# Mutating a minibinder against a bacterial hemagglutinin

The target is hemagglutinin from Pseudomonadota, possibly a single domain of it.

Target sequence: MNKAINDIFNGKGIPRIDRDIGGQTIFKGASNKPTIQRWKGSREWMVVEGNNRMRILTKDLGNGKTQIGFTTDHYDRIFDVIVEQK

Starting binder sequence: LRLRRYRLRVSARFRPGVDPERAAVTVTVTVDGEPVVFPFTPGRTEREATLSVLEPEPRPPRLAITIRPGAAFLDELHIVLD

In silico complex, binder last:
Amino acid sequence: MNKAINDIFNGKGIPRIDRDIGGQTIFKGASNKPTIQRWKGSREWMVVEGNNRMRILTKDLGNGKTQIGFTTDHYDRIFDVIVEQK
Amino acid sequence: LRLRRYRLRVSARFRPGVDPERAAVTVTVTVDGEPVVFPFTPGRTEREATLSVLEPEPRPPRLAITIRPGAAFLDELHIVLD
């Protein structure tokens, strides 16, 4: 987890590729839970050294604010990291 | 030589139902290589520090985050660098 989040901060993240669009996968929601639905439209990233249930989501909130979501259970629960820089 | 001063504010939101006697998390935030360590429990979820970095890069500072033992106790971490 720590390495994967920091790789995204440093531009070394590995995007999850959607072969149908030829680009990075955009998260469409995994359940009707509000804590998951709020992530619709975010960019999906791979966790290389994790298992296949681990994912990272990112979204740019504007004004120097970034939201990063990490899951270890294929979107049953997402841990949020919110970073604001001036 | 130029000094750049930063204010670093970090807050943590713990999962509902965690044991307050066992749920402890240490968050280290590194700003341009300078680490700042923040211990958290359900009883203390907000921390701040100031730091000075000599001759910072002309672009935004590089951030790194380390959460120990991990994020299993947490729902959210909020980091503000001023």

All structures and binding changes here come from computational predictions for each variant, not from measurements.

## 1. A71Q, E76R and L81E

Binder loop residue A71 rests on target M1 and F79. In the binder's last strand, E76 lies against target D80 and I82, while L81 pairs, backbone to backbone, with target E84 and K86.

Following A71Q, E76R and L81E, predicted binding is greatly reduced, so the starting design remains the parent sequence. No reliable pose emerges. Arginine should relieve repulsion from target D80, but a glutamate near target E84 may introduce another.

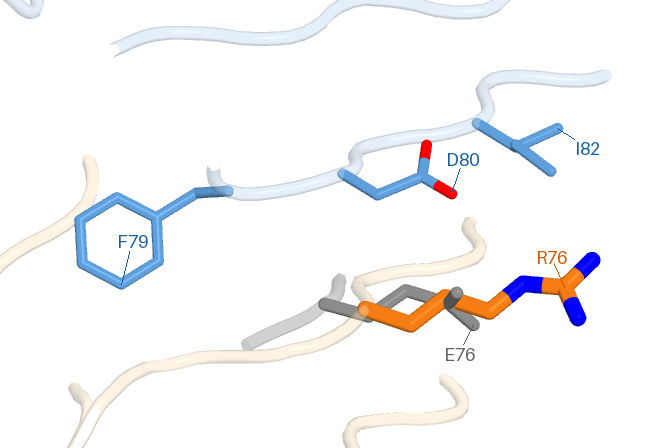
E76R near target F79, D80 and I82, with the old side chain gray, the new one orange and target residues blue. These views use one predicted model apiece and draw its polar contacts as dashes; the description keeps to bonds found in a majority of the models.

## 2. I65S, A71I and L74W

I65, in the binder's fifth strand, touches target F9 and hydrogen-bonds through its backbone to target N6. Binder loop residues A71 and L74 both lean on target F79.

Swap in I65S, A71I and L74W, and the binder ends up far weaker in the prediction. Its placement is uncertain. Serine removes hydrophobic surface, and the larger loop residues may crowd target F79.

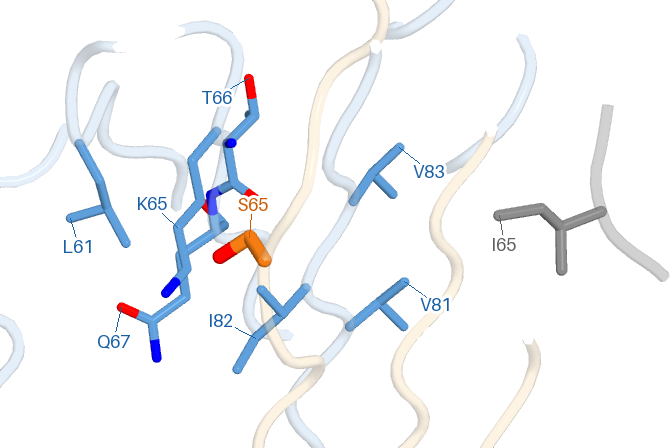
I65S overlaid on the earlier pose, near target K65, V81 and V83.

## 3. L77P, I79V and V80L

Binder L77 and I79 pair with the target strand at D80, I82 and E84. Binder L77 also touches target F79, and binder V80 touches target E84.

After L77P, I79V and V80L, modelled binding deteriorates sharply, leaving no dependable contacts to inspect. Proline is the natural suspect, since it lacks the amide hydrogen used in strand pairing, but this mutant does not isolate it.

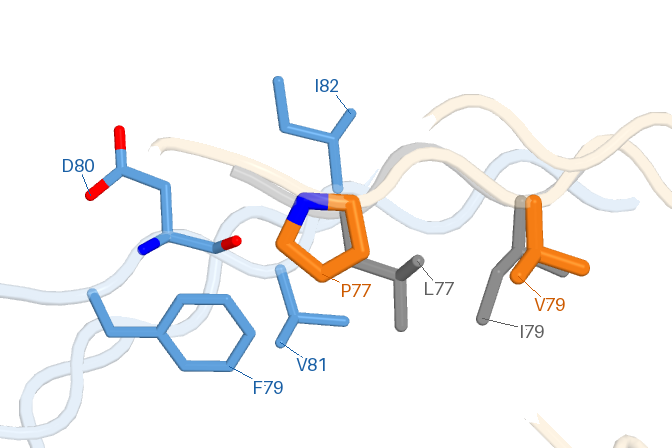
I79V and L77P overlaid on the earlier pose, beside target F79 through I82.

## 4. E76F and L77R

Binder E76 sits near the like-charged target D80, and its strand neighbor L77 rests against target F79.

Together, E76F and L77R make predicted binding much weaker, and the binder has no clear position. Burying arginine's charge against an aromatic ring plausibly costs more than removing the acidic repulsion saves.

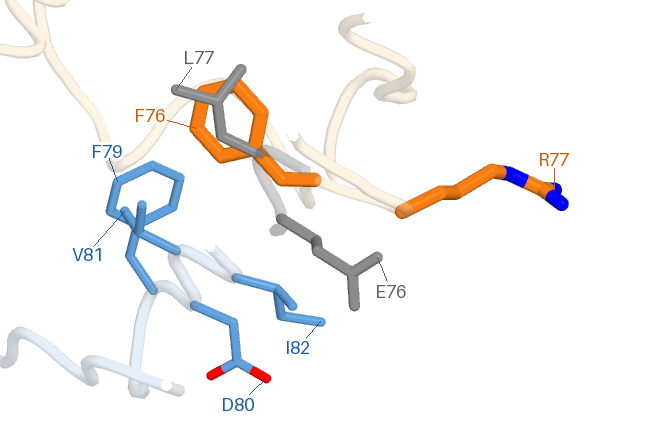
E76F and L77R overlaid on the earlier pose, beside target F79, D80 and I82.

## 5. I65R and V80M

Binder I65 meets the target helix at N6 and F9, while binder V80 meets the target strand at E84.

The I65R, V80M mutant is expected to bind far less strongly than the parent sequence. Without a trustworthy pose the cause stays open, though a charged side chain seems poorly suited to the hydrophobic contact with target F9.

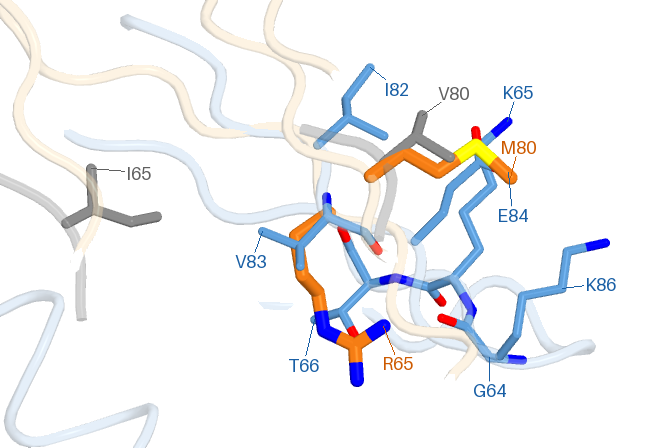
I65R and V80M overlaid on the earlier pose, near target K65, I82 and E84.

## 6. E76I and I79F

Both positions lie in the binder's pairing strand, where E76 touches target D80 and I82, and I79 bonds to the backbone of target I82 and E84.

Following E76I and I79F, computed binding falls steeply and the complex is poorly defined. Phenylalanine may be too bulky here, and removing the binder's glutamate again brings no evident rescue.

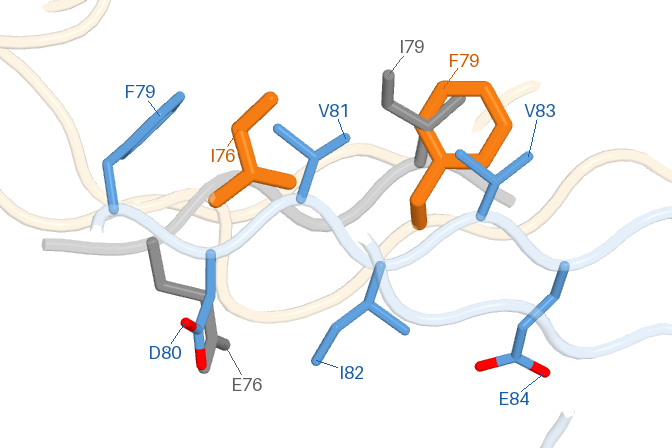
E76I and I79F overlaid on the earlier pose, along target F79 through E84.

## 7. I79W and L81H

Binder I79 and L81 hold the backbone pairing along target I82, E84 and K86.

Swap in I79W and L81H, and the result is a much weaker predicted binder with no settled pose. Side-chain changes need not break backbone bonds, but these rings may keep the strands from approaching closely enough.

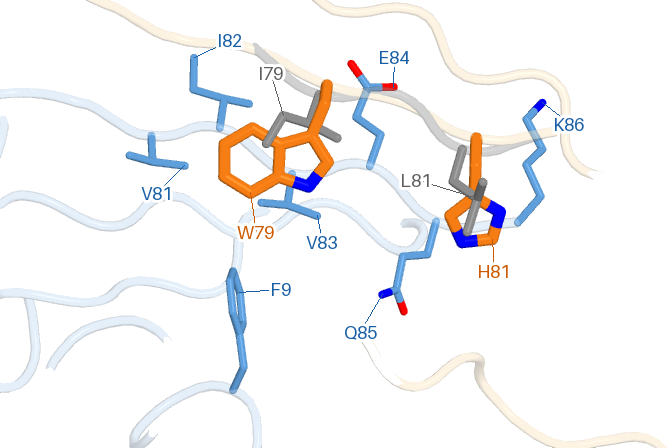
I79W and L81H overlaid on the earlier pose, near target F9 and V81 through K86.

## 8. R15E, D75N and L81E

Target R77 lies against the like-charged binder loop residue R15 and forms a salt bridge with binder D75. Binder L81 pairs with target E84 and K86.

Predicted binding after R15E, D75N and L81E deteriorates greatly, and the new contacts cannot be assigned. Binder E15 could attract target R77, but the lost aspartate charge or the added acid near target E84 may outweigh that.

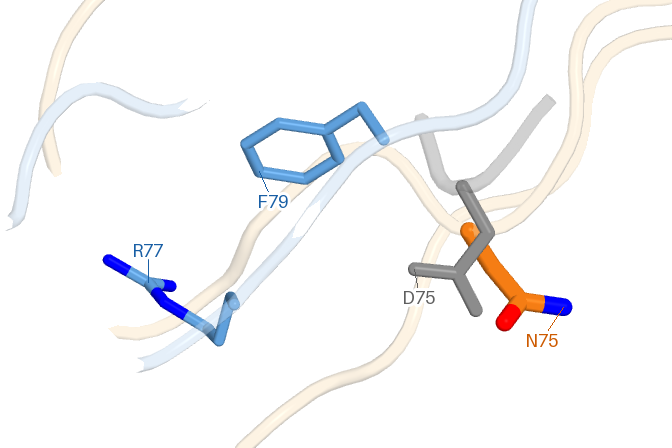
D75N beside target R77 and F79.

## 9. A72Q and E76Y

Binder loop residue A72 only grazes target R77, while binder E76 lies against target D80 and I82.

A72Q with E76Y makes modelled binding weaker. Binder Q72 still just brushes target R77, and Y76 keeps the packing on target D80 and I82 without the repulsion. Elsewhere, binder I67 loses contact with target M1. That loss may matter, since the local contacts do not explain the decline.

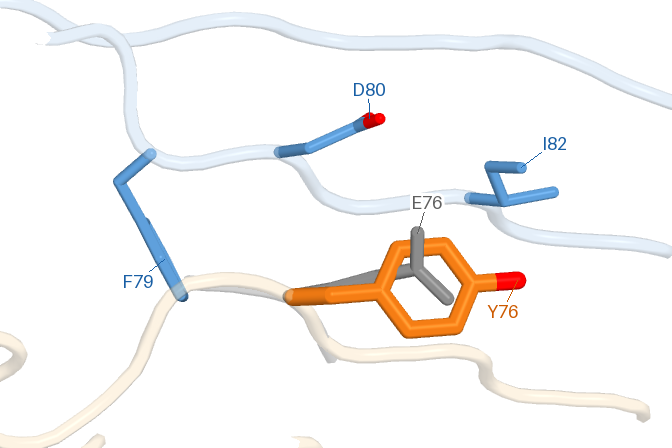
E76Y beside target F79, D80 and I82.

## 10. P60E and L81E

Binder loop residue P60 scarcely reaches target Q85, and binder L81 pairs with target E84 and K86.

The P60E, L81E mutant is predicted to bind far less strongly, with no credible pose. Every mutant carrying L81E has fared badly, which fits repulsion from target E84, although other mutations always accompany it.

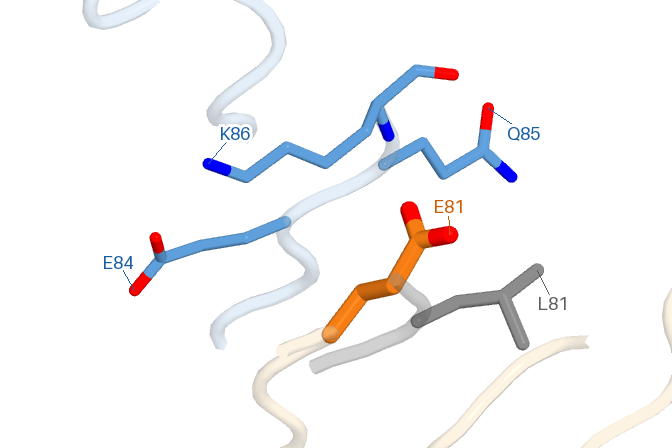
L81E overlaid on the earlier pose, beside target E84, Q85 and K86.

## 11. V80M and D82L

The parent sequence is still the starting design. Its V80 rests on target E84, and its terminal D82 makes glancing contact with target K86.

Following V80M and D82L, predicted binding is enhanced, and this mutant becomes the parent sequence. Binder M80 lies against target I82, while L82 brushes target K65 and E84. The pose shifts: binder L63 leaves target Q85 and takes over target N6 and F9 from binder I65, whose backbone now bonds to target N2. The strand pairing slides too, bringing binder I79 opposite target D80 and I82.

Hydrophobic packing by methionine and removal of an acid near target E84 could both favor this register. V80M also appears in mutant 5, so it does not guarantee a gain.

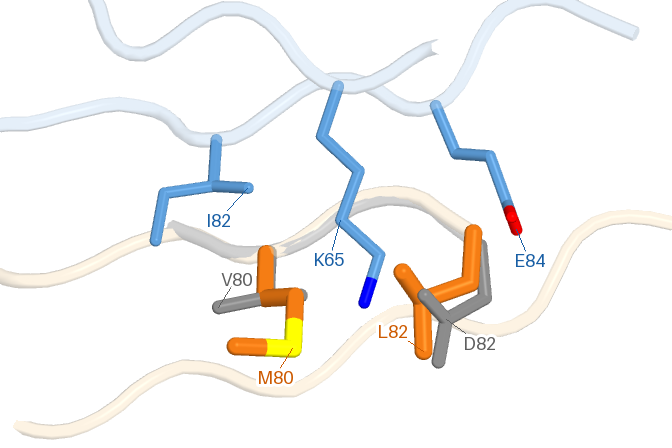
V80M and D82L near target K65, I82 and E84, with the old binder overlaid on the new pose.

## 12. R62E and L77R

In the new parent sequence, strand residue R62 lightly touches target N6. Binder L77 still covers target F79 and pairs with target D80.

Swap in R62E and L77R, and the design ends up binding far more weakly in the model, without a reliable placement. As in mutant 4, arginine probably suits target F79 poorly, though the charge reversal may contribute.

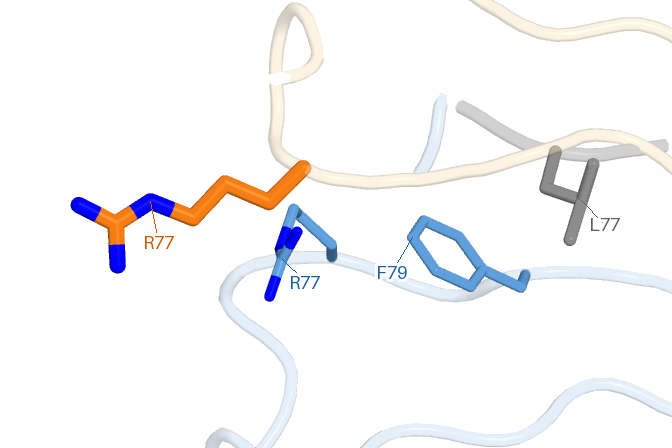
L77R overlaid on the earlier pose, near target R77 and F79.

## 13. I65R and E76R

Binder I65 now touches target F70 and bonds through its backbone to target N2, while binder E76 rests on target T35.

After I65R and E76R, computed binding deteriorates severely and no dependable interface remains. Serine and arginine at binder position 65 both accompany large losses, suggesting a preference for a hydrophobic side chain in either pose.

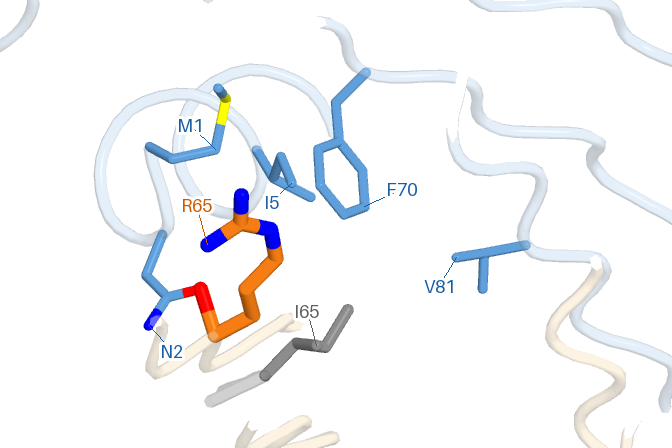
I65R among target N2, I5, F70 and V81.

## 14. P61M, A64N and I79N

Binder loop residue P61 rests on target V83, and binder strand residue A64 skims target N2. Binder I79 pairs with target D80 and I82 and touches target V81.

P61M, A64N and I79N together make predicted binding stronger, and all are carried into the parent sequence. Binder M61 spreads across target F9, V83 and Q85, with a backbone hydrogen bond to that glutamine. Binder N64 settles against target N2. Binder N79 keeps the old contacts and adds a side-chain hydrogen bond to the backbone of target D80. Elsewhere, binder R5 and Y6 engage target K86 and binder L81 reaches target V83, while binder I65 loses target F70.

Flexible methionine plausibly fills a hydrophobic patch while asparagine satisfies a backbone polar group, but their contributions cannot be separated.

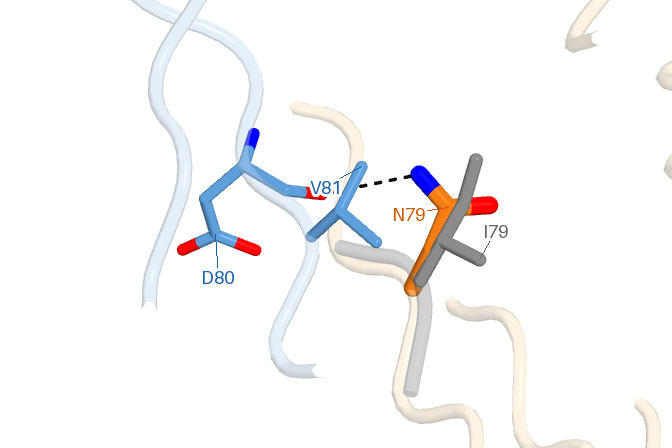
I79N beside target D80 and V81.

## 15. R15K, L77I and L82Y

Binder R15 lies against target R77, binder L77 against target F79, and binder L82 against target K65.

The R15K, L77I, L82Y mutant is expected to bind much less strongly, and its pose is unresolved. Even conservative changes may be costly: isoleucine branches closer to the backbone than leucine and could fit target F79 poorly. The bulkier tyrosine or shorter lysine could also be responsible.

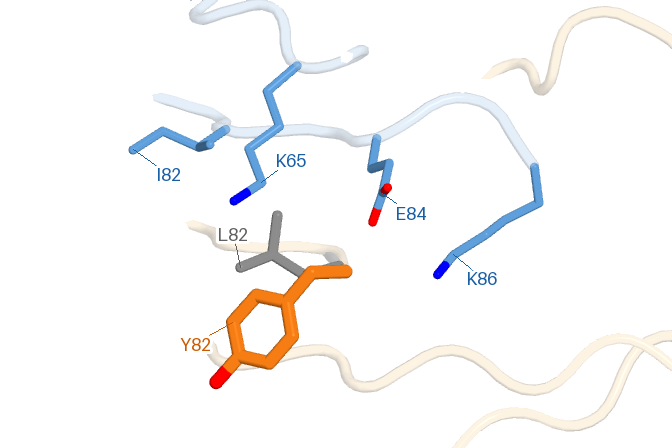
L82Y overlaid on the earlier pose, near target K65, I82 and E84.

## 16. M61L, N64D and I67L

Binder M61 covers target F9, V83 and Q85. In the binder's fifth strand, N64 touches target N2 and I67 touches target F79.

Following M61L, N64D and I67L, modelled binding is greatly reduced. Binder L61 only grazes target N6, F9 and V83, L67 hardly reaches target F79, and binder R4, R5 and Y6 lose contacts with target K86. Binder D64 gains a hydrogen bond to target N6, and binder R15 a salt bridge to target D76, but these apparently cannot replace the lost packing.

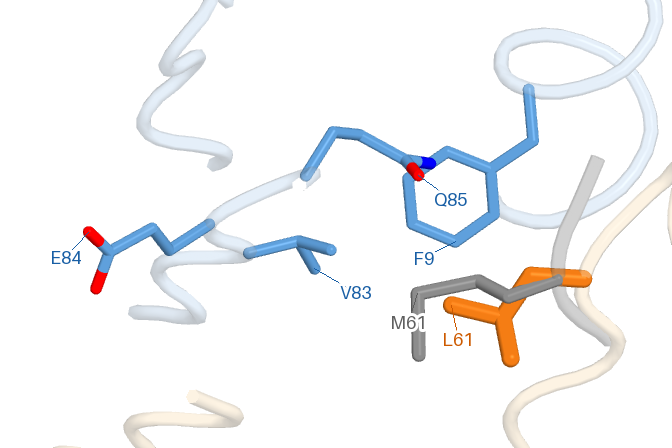
M61L near target F9, V83 and Q85.

## 17. L63I and N79V

Binder L63 touches target F9 and bonds through its backbone to target N6. The side chain of binder N79 bonds to the backbone of target D80.

Swap in L63I and N79V, and predicted binding ends up far weaker than for the parent sequence. Binder I63 keeps its contacts, and V79 retains the strand pairing and packing but cannot make the side-chain bond. Binder R4, R5 and Y6 again lose contacts with target K86. Binder R15, N64 and L82 gain contacts with target D76, N6 and E84, respectively, apparently without compensating. The missing asparagine bond is a plausible cause, though L63I is not excluded.

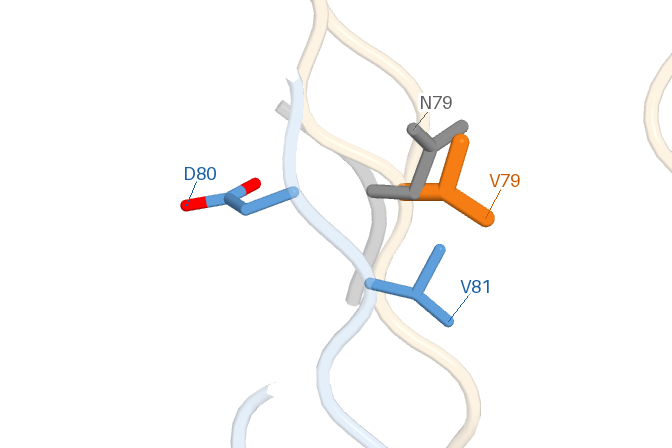
N79V beside target D80 and V81.

## What this target wants from a binder

The best design is mutant 14, carrying P61M, A64N, I79N, V80M and D82L. It is predicted to bind far better than the start, through a confidently modelled interface.

Final binder sequence: LRLRRYRLRVSARFRPGVDPERAAVTVTVTVDGEPVVFPFTPGRTEREATLSVLEPEPRPMRLNITIRPGAAFLDELHNMLL

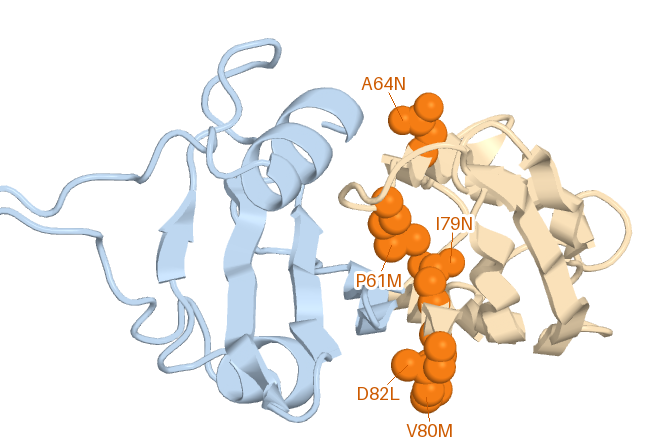
The whole final complex, with the target pale blue, the binder pale orange and side chains that differ from the start as orange spheres.

The predictions favor a binder strand that pairs, through positions 77, 79 and 81, with target D80, I82 and E84. Along that binder strand they favor leucine at 77 against target F79, a compact hydrogen-bonding asparagine at 79, and hydrophobic residues at 80 through 82. Nearby, binder M61 and L63 cover target F9, binder I67 adds packing on target F79, and the binder's first strand holds target K86.

Because the mutations always come in groups, the cautions are inferences. In the binder, the predictions argue against polar or charged residues at 65, proline or arginine at 77, aromatic bulk at 79 and glutamate at 81. Replacing binder E76 never accompanies a gain, and even similar hydrophobic residues at 61, 63, 67 and 77 should not be assumed interchangeable.